Designing a minibinder for an HNH endonuclease

How does a small protein cover a surface that is greasy in the middle and charged at the edges? This site on an HNH endonuclease from Rhodobacterales offers helical stretches of isoleucine, valine, proline and leucine, bordered by both acidic and basic side chains. A binder has to shield the hydrocarbon from water without leaving polar groups buried and unpaired.

Target sequence: MNKIRKTISAGVPLKALRDVTNRLRFGPDAPQSDELIWIRPRDVENWYKPDPKNGAPRFRRRHSGMVAPGNWDRSTSPFGSHLKLNSIRQHFENGVPWEETKLFGWMLQQIEEKGRIDGCRNREELLDRYRRLDRIYDETKRTGRLRPHGSVNETRREHGGILVHINRNGTPLRDGGGMHRFAIAYSLDLEKVPAQLGVIHPDAVRSGVLKNLRQAPD

The starting binder has 66 residues and two helices: MLTKKEKLKEMFKELAKLFKEYYKEADKLIKKSKSSKDLKKINREAKKNNRKYFLLPQRVIKKYLD

A model of the two together, with the target as the first chain:
């Protein structure tokens, strides 16, 4: 019952009204709710850091396509310091075994303290999880691409994919989950990966950056 | 022939009709879910209904603003 109510209460009319308002404000190139865009992972330098007291509210996936003015896009943390990103890069770029990464050690500690993390209850399950990442990395390296999330979910465009907000300069800011896929694409320095458009600054909309971000890889 | 103001008025009239239809269909699905043993099927129908009423407003916007 709660699942059906959540599906219906996802704000379908509110998303449509946002899209109408954006179209009226910004013309045919206006952002759309749950829109698929294509970003270069290495263009991401920062995470969005919510700071509601200073005009940087916590955003959710349902805010996709919202055009928000002000300085929210300056409330950030460096992306390069993220434990999961750094550990995945050390493994794929520097050949560090998964067992020797800080992430793996931290996850083992969580298993010891809490009994499980990310569905893993012991070292063997954790290692199997990260060996699956090796296979995903090899496939991604071979194809040069990540598959859009929306290509298998017709009802929601790119909702649930890699989430990025777009700052005033047109630069993506990371938010939300999907870090494993993103870190692989980042390590491989892919030119374009699919992402769910989050919140975007009006300066970026007016600059026309969305025209470029909508261009899928060749 | 229609002015910009007249186009917007007609556009919002069509959108209001679509939103009324969405909530009418959503209410039917909620009622159906109270007696259904296959809630996954009803949820799939609800997702399909969401897609319809997400896409139809885009068609209306394109009709009046392109």
């Amino acid at each position: 019952m709660n699942k059906i109510r959540k599906t219906i209460s996802a704000g379908v009319p509110l998303k449509a009204l946002r899209d109408v308002t954006n179209r009226l404000r910004f013309g045919p190139d206006a952002p759309q709710s749950d829109e698929l865009i294509w970003i270069r992972p290495r263009d991401v330098e920062n995470w969005y850091k919510p700071d509601p007291k200073n005009g940087a509210p916590r955003f959710r996936r349902r805010h996709s396509g919202m055009v928000a003015p002000g300085n929210w896009d300056r409330s950030t943390s460096p992306f390069g310091s993220h434990l999961k990103l750094n550990s995945i890069r050390q493994h794929f770029e520097n050949g560090v075994p998964w067992e020797e990464t800080k992430l793996f050690g931290w996850m083992l500690q969580q298993i010891e303290e809490k009994g499980r993390i990310d569905g893993c209850r012991n070292r063997e399950e954790l290692l199997d999880r990260y060996r699956r990442l090796d296979r995903i990395y090899d496939e991604t390296k071979r194809t040069g691409r990540l598959r859009p999330h929306g290509s298998v979910n017709e009802t929601r465009r790119e909702h649930g994919g890699i989430l990025v907000h777009i700052n005033r300069n047109g630069t993506p800011l990371r938010d939300g989950g999907g870090m494993h896929r993103f870190a692989i694409a980042y390590s491989l320095d892919l030119e374009k990966v699919p992402a769910q458009l989050g919140v975007i600054h009006p300066d970026a909309v007016r600059s026309g950056v969305l025209k470029n971000l909508r261009q899928a890889p060749d | 022939m229609l002015t910009k103001k007249e186009k917007l008025k007609e556009m919002f009239k069509e959108l209001a009709k679509l939103f009324k239809e969405y909530y009418k269909e959503a209410d039917k699905l909620i009622k159906k879910s109270k007696s259904s043993k296959d809630l996954k099927k009803i949820n799939r129908e609800a997702k399909k209904n969401n897609r319809k009423y997400f896409l139809l407003p885009q068609r209306v916007i394109k009709k009046y603003l392109d």

All structures here are models, and it is computation, not experiment, that decides whether a mutation strengthens binding, weakens it or leaves it alone. Each design is made from and compared with the parent, meaning the best design so far.

1. What happens when Leu15, on the binder's first helix, is changed to Thr? The leucine only grazes the target's Val20.

Result: The mutation is expected to hurt, and the starting design remains the parent. The model can no longer place the binder reliably. Threonine is more polar and less suited to a helix, so the cost may lie in the binder's own fold.

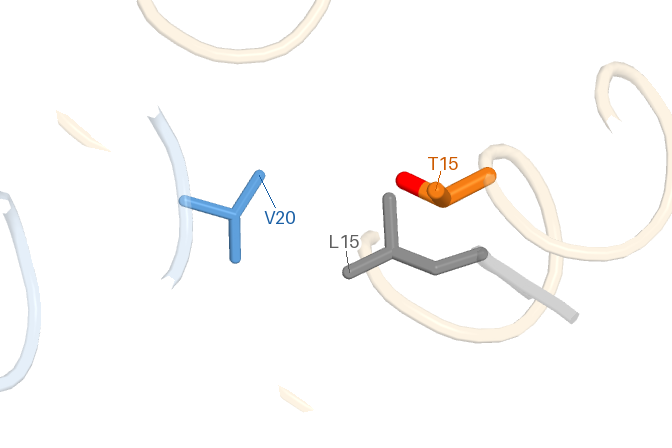
Leu15 to Thr beside the target's Val20, with the old side chain in gray, the new one in orange and the target in blue. The close-ups each come from a single predicted structure, whose polar contacts are dashed; a bond that most other predictions lack is treated as absent in the text.

2. What do Ile30 to Met, Ile42 to Phe and Gln58 to Asp do together? Ile30, on the first helix, rests against the target's Ile8. On the second, Ile42 meets the target's Ile4 and Gln58 hydrogen-bonds to its Asp19.

Result: This design comes out behind in the prediction, with no dependable binding geometry. An aspartate near the target's Asp19 could be repelled, though either of the other mutations may share the blame.

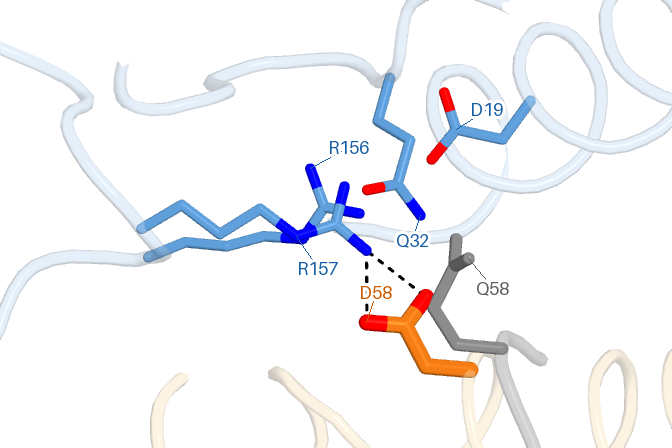
Gln58 to Asp, with the target's Asp19, Gln32, Arg156 and Arg157.

3. How does Ser33 to Ile fare? This first-helix serine lightly brushes the target's Met1 and Ile4.

Result: The predicted effect is negative, and the binder's position becomes uncertain. Extra hydrocarbon looks reasonable beside two nonpolar residues, and the contacts do not explain the loss.

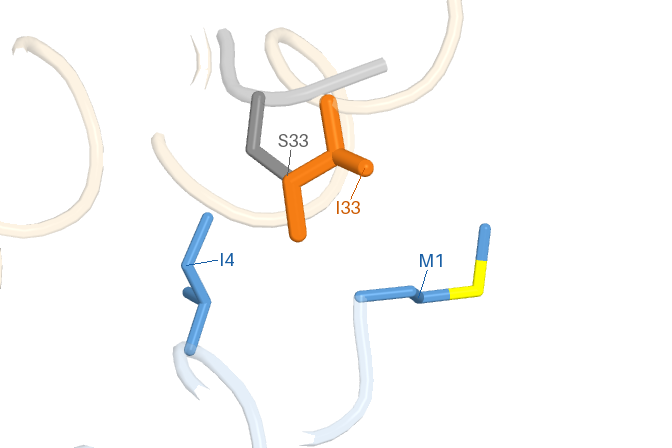
Ser33 to Ile near the target's Met1 and Ile4.

4. What if three side chains shrink, through Met11 to Ala, Ala16 to Gly and Ile42 to Val? Met11 lies against the target's Val20 and Ile42 against its Ile4, while the binder's Ala16 has no lasting contact.

Result: The modelled interaction gets weaker, and no clear docking emerges. Lost nonpolar surface and a helix-loosening glycine are both plausible causes.

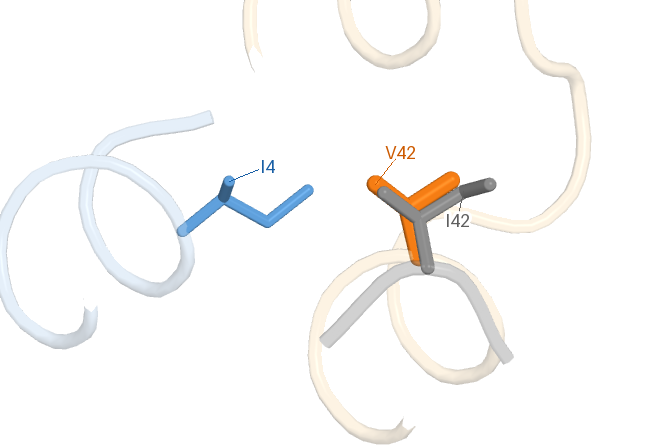
Ile42 to Val, laid onto the parent's pose beside the target's Ile4.

5. What follows from Lys4 to Leu with Phe54 to His? Lys4, near the start of the first helix, has no regular partner on the target. Phe54, on the second, lies against the target's Lys15, Ser33 and Arg157.

Result: The pair is expected to help, and this design becomes the parent. Leu4 just reaches the target's Leu24, and His54 touches its Val12, Lys15 and Arg157. The first helix's aromatic residues also shift, with Phe12 moving from the target's Val20 to Leu17. A smaller, polar ring may suit the polar surroundings of position 54, but neither mutation is tested alone.

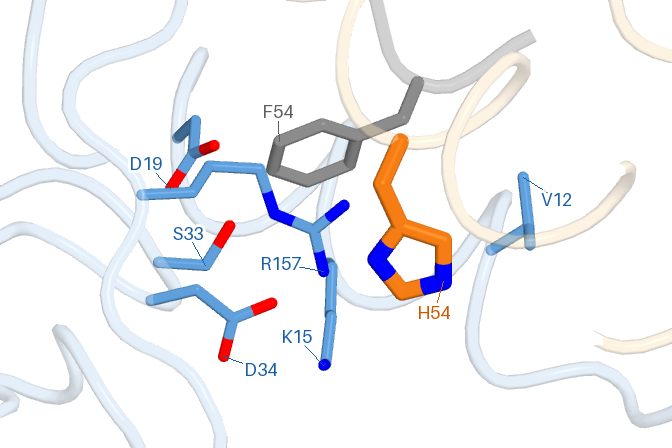
Phe54 to His among the target's Val12, Lys15, Ser33 and Arg157.

6. What is the effect of Tyr23 to Asn with Asn50 to Ser? Tyr23 touches the target's Ile8 and hydrogen-bonds to the backbone of its Ser9. From the other helix, Asn50 bonds to the backbone of the target's Thr7.

Result: These mutations are predicted to destabilize the complex greatly, and the parent stays. The model finds no convincing arrangement. A backbone partner has little freedom to move closer, so the shorter side chains probably fall out of reach, and the aromatic surface is lost as well.

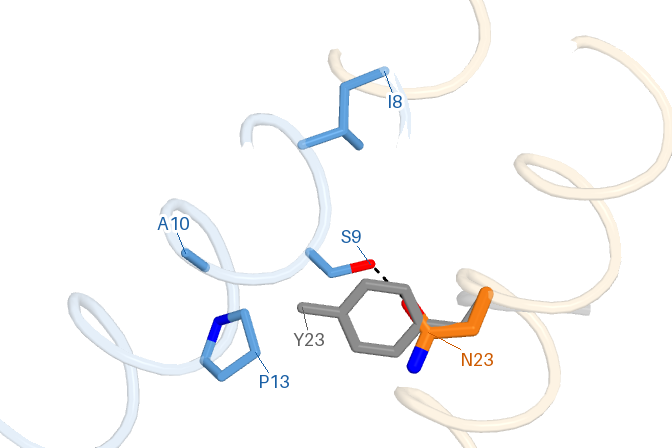
Tyr23 to Asn, with the target's Ile8, Ser9, Ala10 and Pro13.

7. How does the binder respond to Ala26 to Glu, Ile42 to Val and Gln58 to Arg? Ala26 sits against the target's Ile8 and Ile42 against its Ile4. In this parent, Gln58 hydrogen-bonds to the backbone of the target's Ser33.

Result: Predicted binding is about the same, so the mutations are not kept. Glu26 still touches Ile8 and bonds to the target's Ser9, Val42 still meets Ile4, and Arg58 bonds to the target's Gln32 and Thr155 backbone. However, the binder's Tyr22, Tyr23 and Ile30 lose their packing against Ile8, which may cancel the gain from new hydrogen bonds.

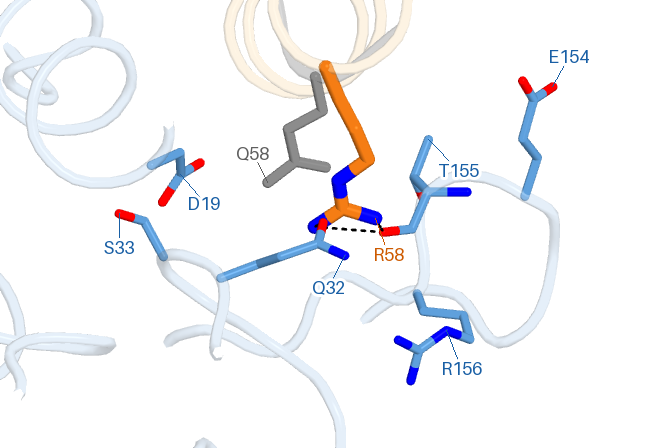
Gln58 to Arg, with the target's Asp19, Gln32, Ser33 and Thr155.

8. What about Phe12 to Asp with Arg51 to Lys? Phe12 leans on the target's Leu17, whereas Arg51, on the second helix, makes no persistent contact in this parent.

Result: The design comes out far behind in the prediction, without a trustworthy bound structure. The likelier cause is Asp12, since a charge is costly to bury against leucine, while the other mutation is conservative.

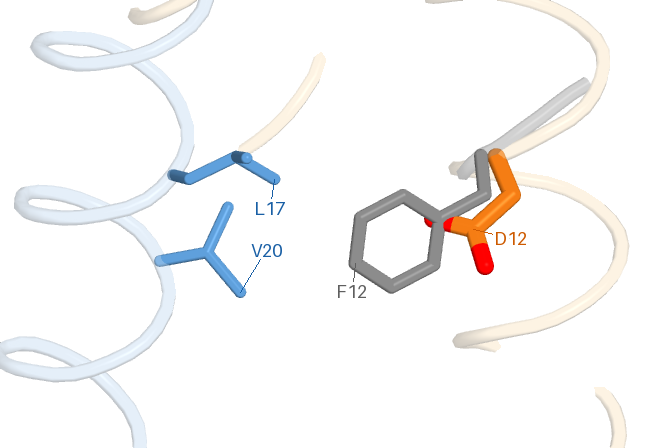
Phe12 to Asp, laid onto the parent's pose beside the target's Leu17 and Val20.

9. Where do Phe12 to Ile, Ser33 to Ile and Asn43 to Gln lead? Phe12 contacts the target's Leu17, and Ser33 skims its Asn2 and Ile4. Asn43, on the second helix, touches the target's Lys3 and hydrogen-bonds to its Thr7.

Result: The predicted effect is strongly negative, and the binding mode is unresolved. Ser33 to Ile is already unfavorable alone in design 3. Removing the ring at position 12 and lengthening the amide that bonds to Thr7 may add to the damage.

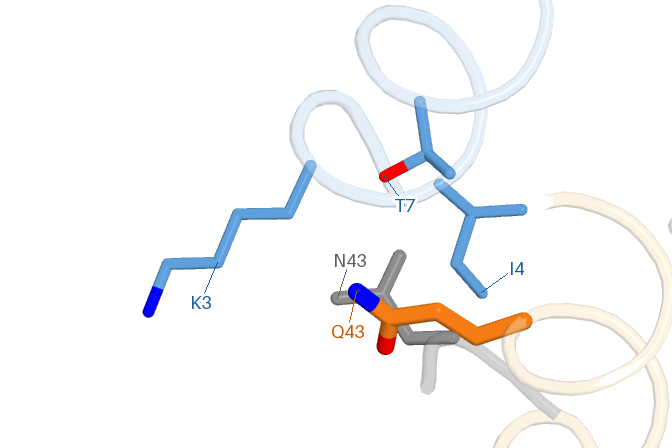
Asn43 to Gln beside the target's Lys3, Ile4 and Thr7.

10. What comes of exchanging isomers, with Ile30 to Leu and Leu55 to Ile? Ile30 lies against the target's Arg5 and Ile8, and Leu55, on the second helix, against its loop residues Thr155 and Arg157.

Result: The modelled interaction holds roughly steady, and the parent is retained. Leu30 keeps both partners, while Ile55 loses regular contact with the target. This suggests that the loop contact at position 55 contributes little.

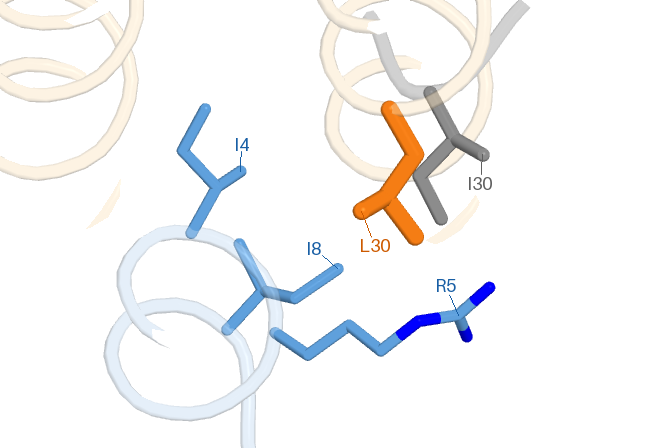
Ile30 to Leu, with the target's Ile4, Arg5 and Ile8.

11. What does Pro57 to Asn do? The proline sits within the second helix, against the target's Ala16.

Result: This single mutation is predicted to stabilize the complex greatly, and it is carried forward. Asn57 touches the same Ala16, while on the first helix Phe19 gains contact with the target's Leu17, and Tyr22 and Tyr23 with its Pro13. Proline cannot donate a backbone hydrogen bond and tends to bend helices, so removing it probably lets both helices seat better.

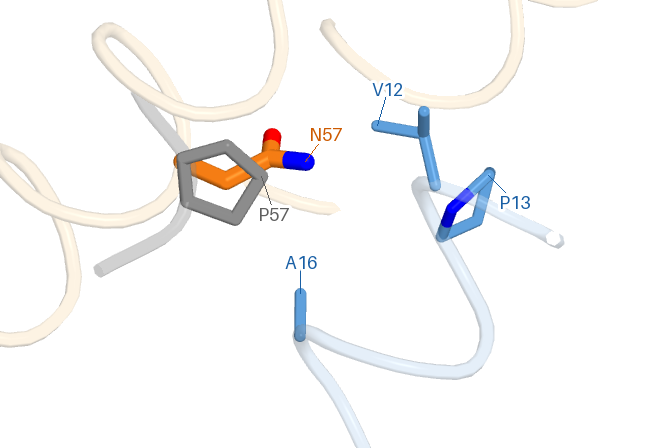
Pro57 to Asn, with the target's Val12, Pro13 and Ala16.

12. How do His54 to Glu, Asn57 to Val and Asp66 to Trp play out? His54 touches the target's Val12, Lys15 and Arg157, hydrogen-bonding to the last. Asn57 meets the target's Ala16, and the binder's terminal Asp66 forms a salt bridge with the target's Arg23.

Result: The modelled interaction gets much weaker, and the parent stands. Glu54 pairs with the target's Lys15 but lies close to its like-charged Asp34, and the binder's Arg51 has the reverse problem. Val57 still touches Ala16. Trp66 spreads over the target's Arg23, Pro28, Ala30 and Gln32 at the price of the salt bridge. Repulsion and the lost charge pair may outweigh the added contacts, and valine may also suit the helix poorly.

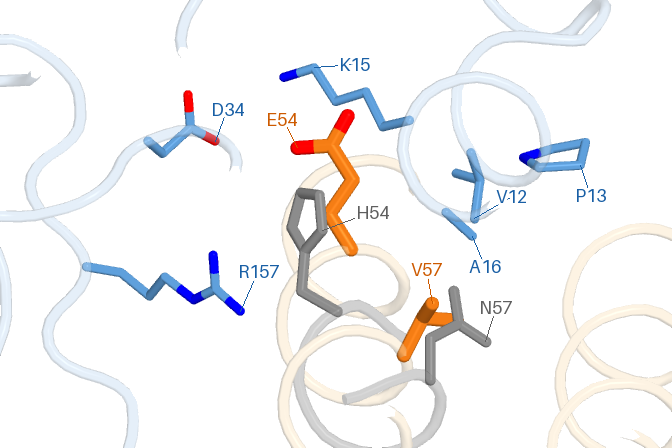
His54 to Glu and Asn57 to Val, with the target's Lys15, Ala16, Asp34 and Arg157.

13. What changes with Ala26 to Gln, Leu29 to Ile and Ser35 to Thr? All lie on the first helix, and only Ala26 consistently touches the target, at Ile8.

Result: This design comes out ahead in the prediction and becomes the parent. Gln26 keeps the Ile8 contact and adds a hydrogen bond to its backbone, while Ile29 and Thr35 stay off the interface. Elsewhere, Lys47 reaches the target's Thr7 and Gln58 bonds to its Asp19, although His54 loses some contacts. Gln26 is a plausible contributor, but the mutations are not separated.

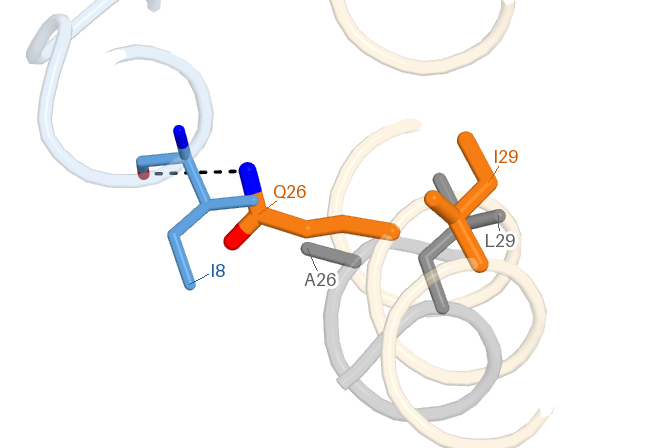
Ala26 to Gln and Leu29 to Ile, with the target's Ile8.

14. How does Ile42 to Leu with Arg59 to Tyr compare? Both are on the second helix, where Ile42 contacts the target's Ile4 and Arg59 forms a salt bridge with its Glu154.

Result: The prediction is essentially level, and the parent is unchanged. Leu42 only grazes Ile4, and Tyr59 has no lasting partner. The salt bridge seems dispensable, perhaps because water competes for both charges or because new contacts from the binder's Arg51 and His54 compensate.

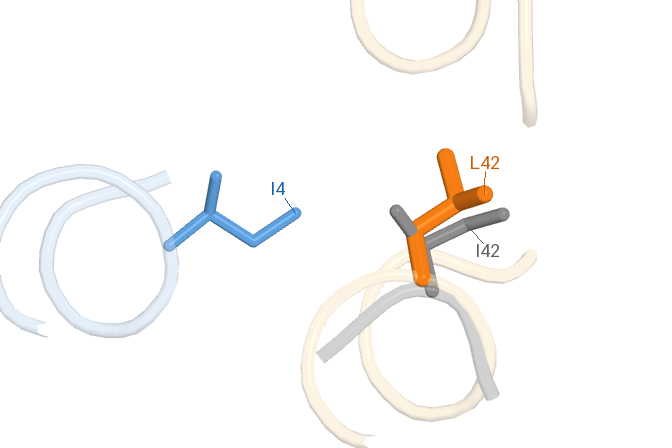
Ile42 to Leu beside the target's Ile4.

15. What happens with Tyr23 to Met, Leu55 to Arg and Asp66 to Gln? Tyr23 rests on the target's Pro13, Leu55 touches its Glu154 and Thr155, and Asp66 pairs with its Arg23.

Result: The combination is expected to hurt badly and is dropped. The modelled complex is too uncertain to show new contacts. Losing the ring on Pro13 and losing the terminal charge are both plausible causes, echoing designs 6 and 12, though Arg55 may contribute too.

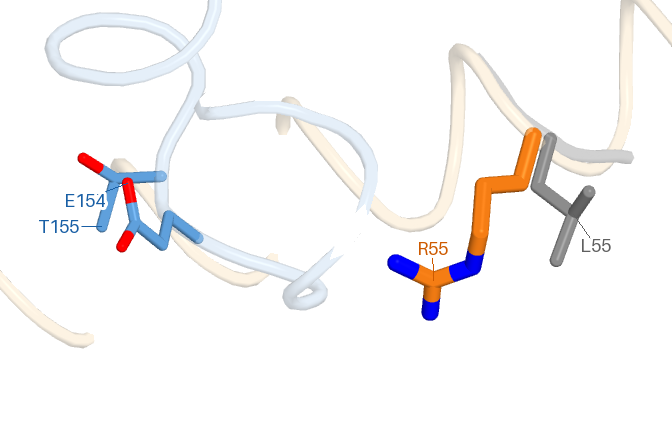
Leu55 to Arg beside the target's Glu154 and Thr155.

16. What do Asn43 to Ser, Ala46 to Leu and Leu55 to Lys bring to the second helix? Asn43 touches the target's Lys3 and Ile4 and hydrogen-bonds to its Thr7, which Ala46 also contacts. Leu55 lies against the target's Glu154 and Thr155.

Result: The predicted effect is negative, so the parent is kept. Ser43 barely reaches Thr7, Leu46 meets Ile4 and Thr7, and Lys55 leaves the interface. Gln26 also loses its bond to the target's Ile8 backbone. The larger leucine apparently does not make up for the missing hydrogen bonds.

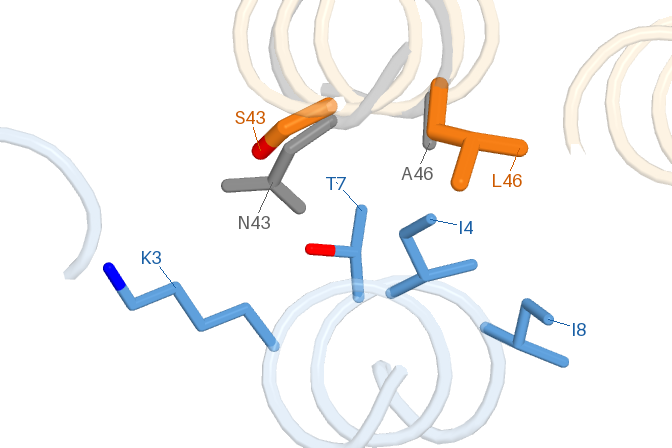
Asn43 to Ser and Ala46 to Leu, with the target's Lys3, Ile4, Thr7 and Ile8.

The best overall is design 13, which has a confidently modelled interface and comes out far ahead of the starting binder in the prediction. It carries Lys4 to Leu, Ala26 to Gln, Leu29 to Ile, Ser35 to Thr, Phe54 to His and Pro57 to Asn.

Final sequence: MLTLKEKLKEMFKELAKLFKEYYKEQDKIIKKSKTSKDLKKINREAKKNNRKYHLLNQRVIKKYLD

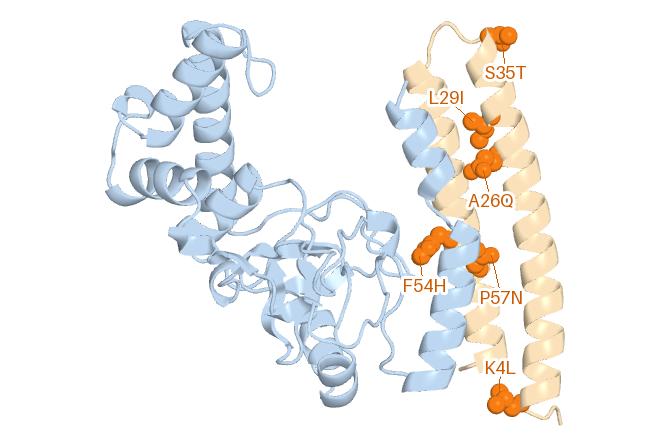
The final complex, with the target in pale blue, the binder in pale orange and the side chains that differ from the start as orange spheres.

The predictions favor a continuous nonpolar face against the target's helices. The binder's Leu8, Met11 and Ile61 cover the target's Val20 and Leu24, and its aromatic Phe12, Phe19, Tyr22 and Tyr23 cover the stretch from Val12 to Leu17. The binder's Ile30, Leu39 and Ile42 meet the target's Ile4 and Ile8, with similar aliphatic side chains apparently tolerated at positions 30 and 42.

Around that face, they favor amides of the right length: Gln26, Asn43 and Asn50 for the target's Thr7 and Ile8, and Gln58 for its Asp19. The favored binder also has histidine at 54, beside the target's Arg157, and an acid at 66, paired with its Arg23. Most of these preferences are inferred from combined mutations, and the clearest single gain comes from replacing the helical proline at 57 with asparagine. The predictions argue against making positions 12 or 15 polar, removing the ring at 23, putting isoleucine at 33, shortening the amides that reach the target's Thr7, and placing acids near its Asp19 or Asp34.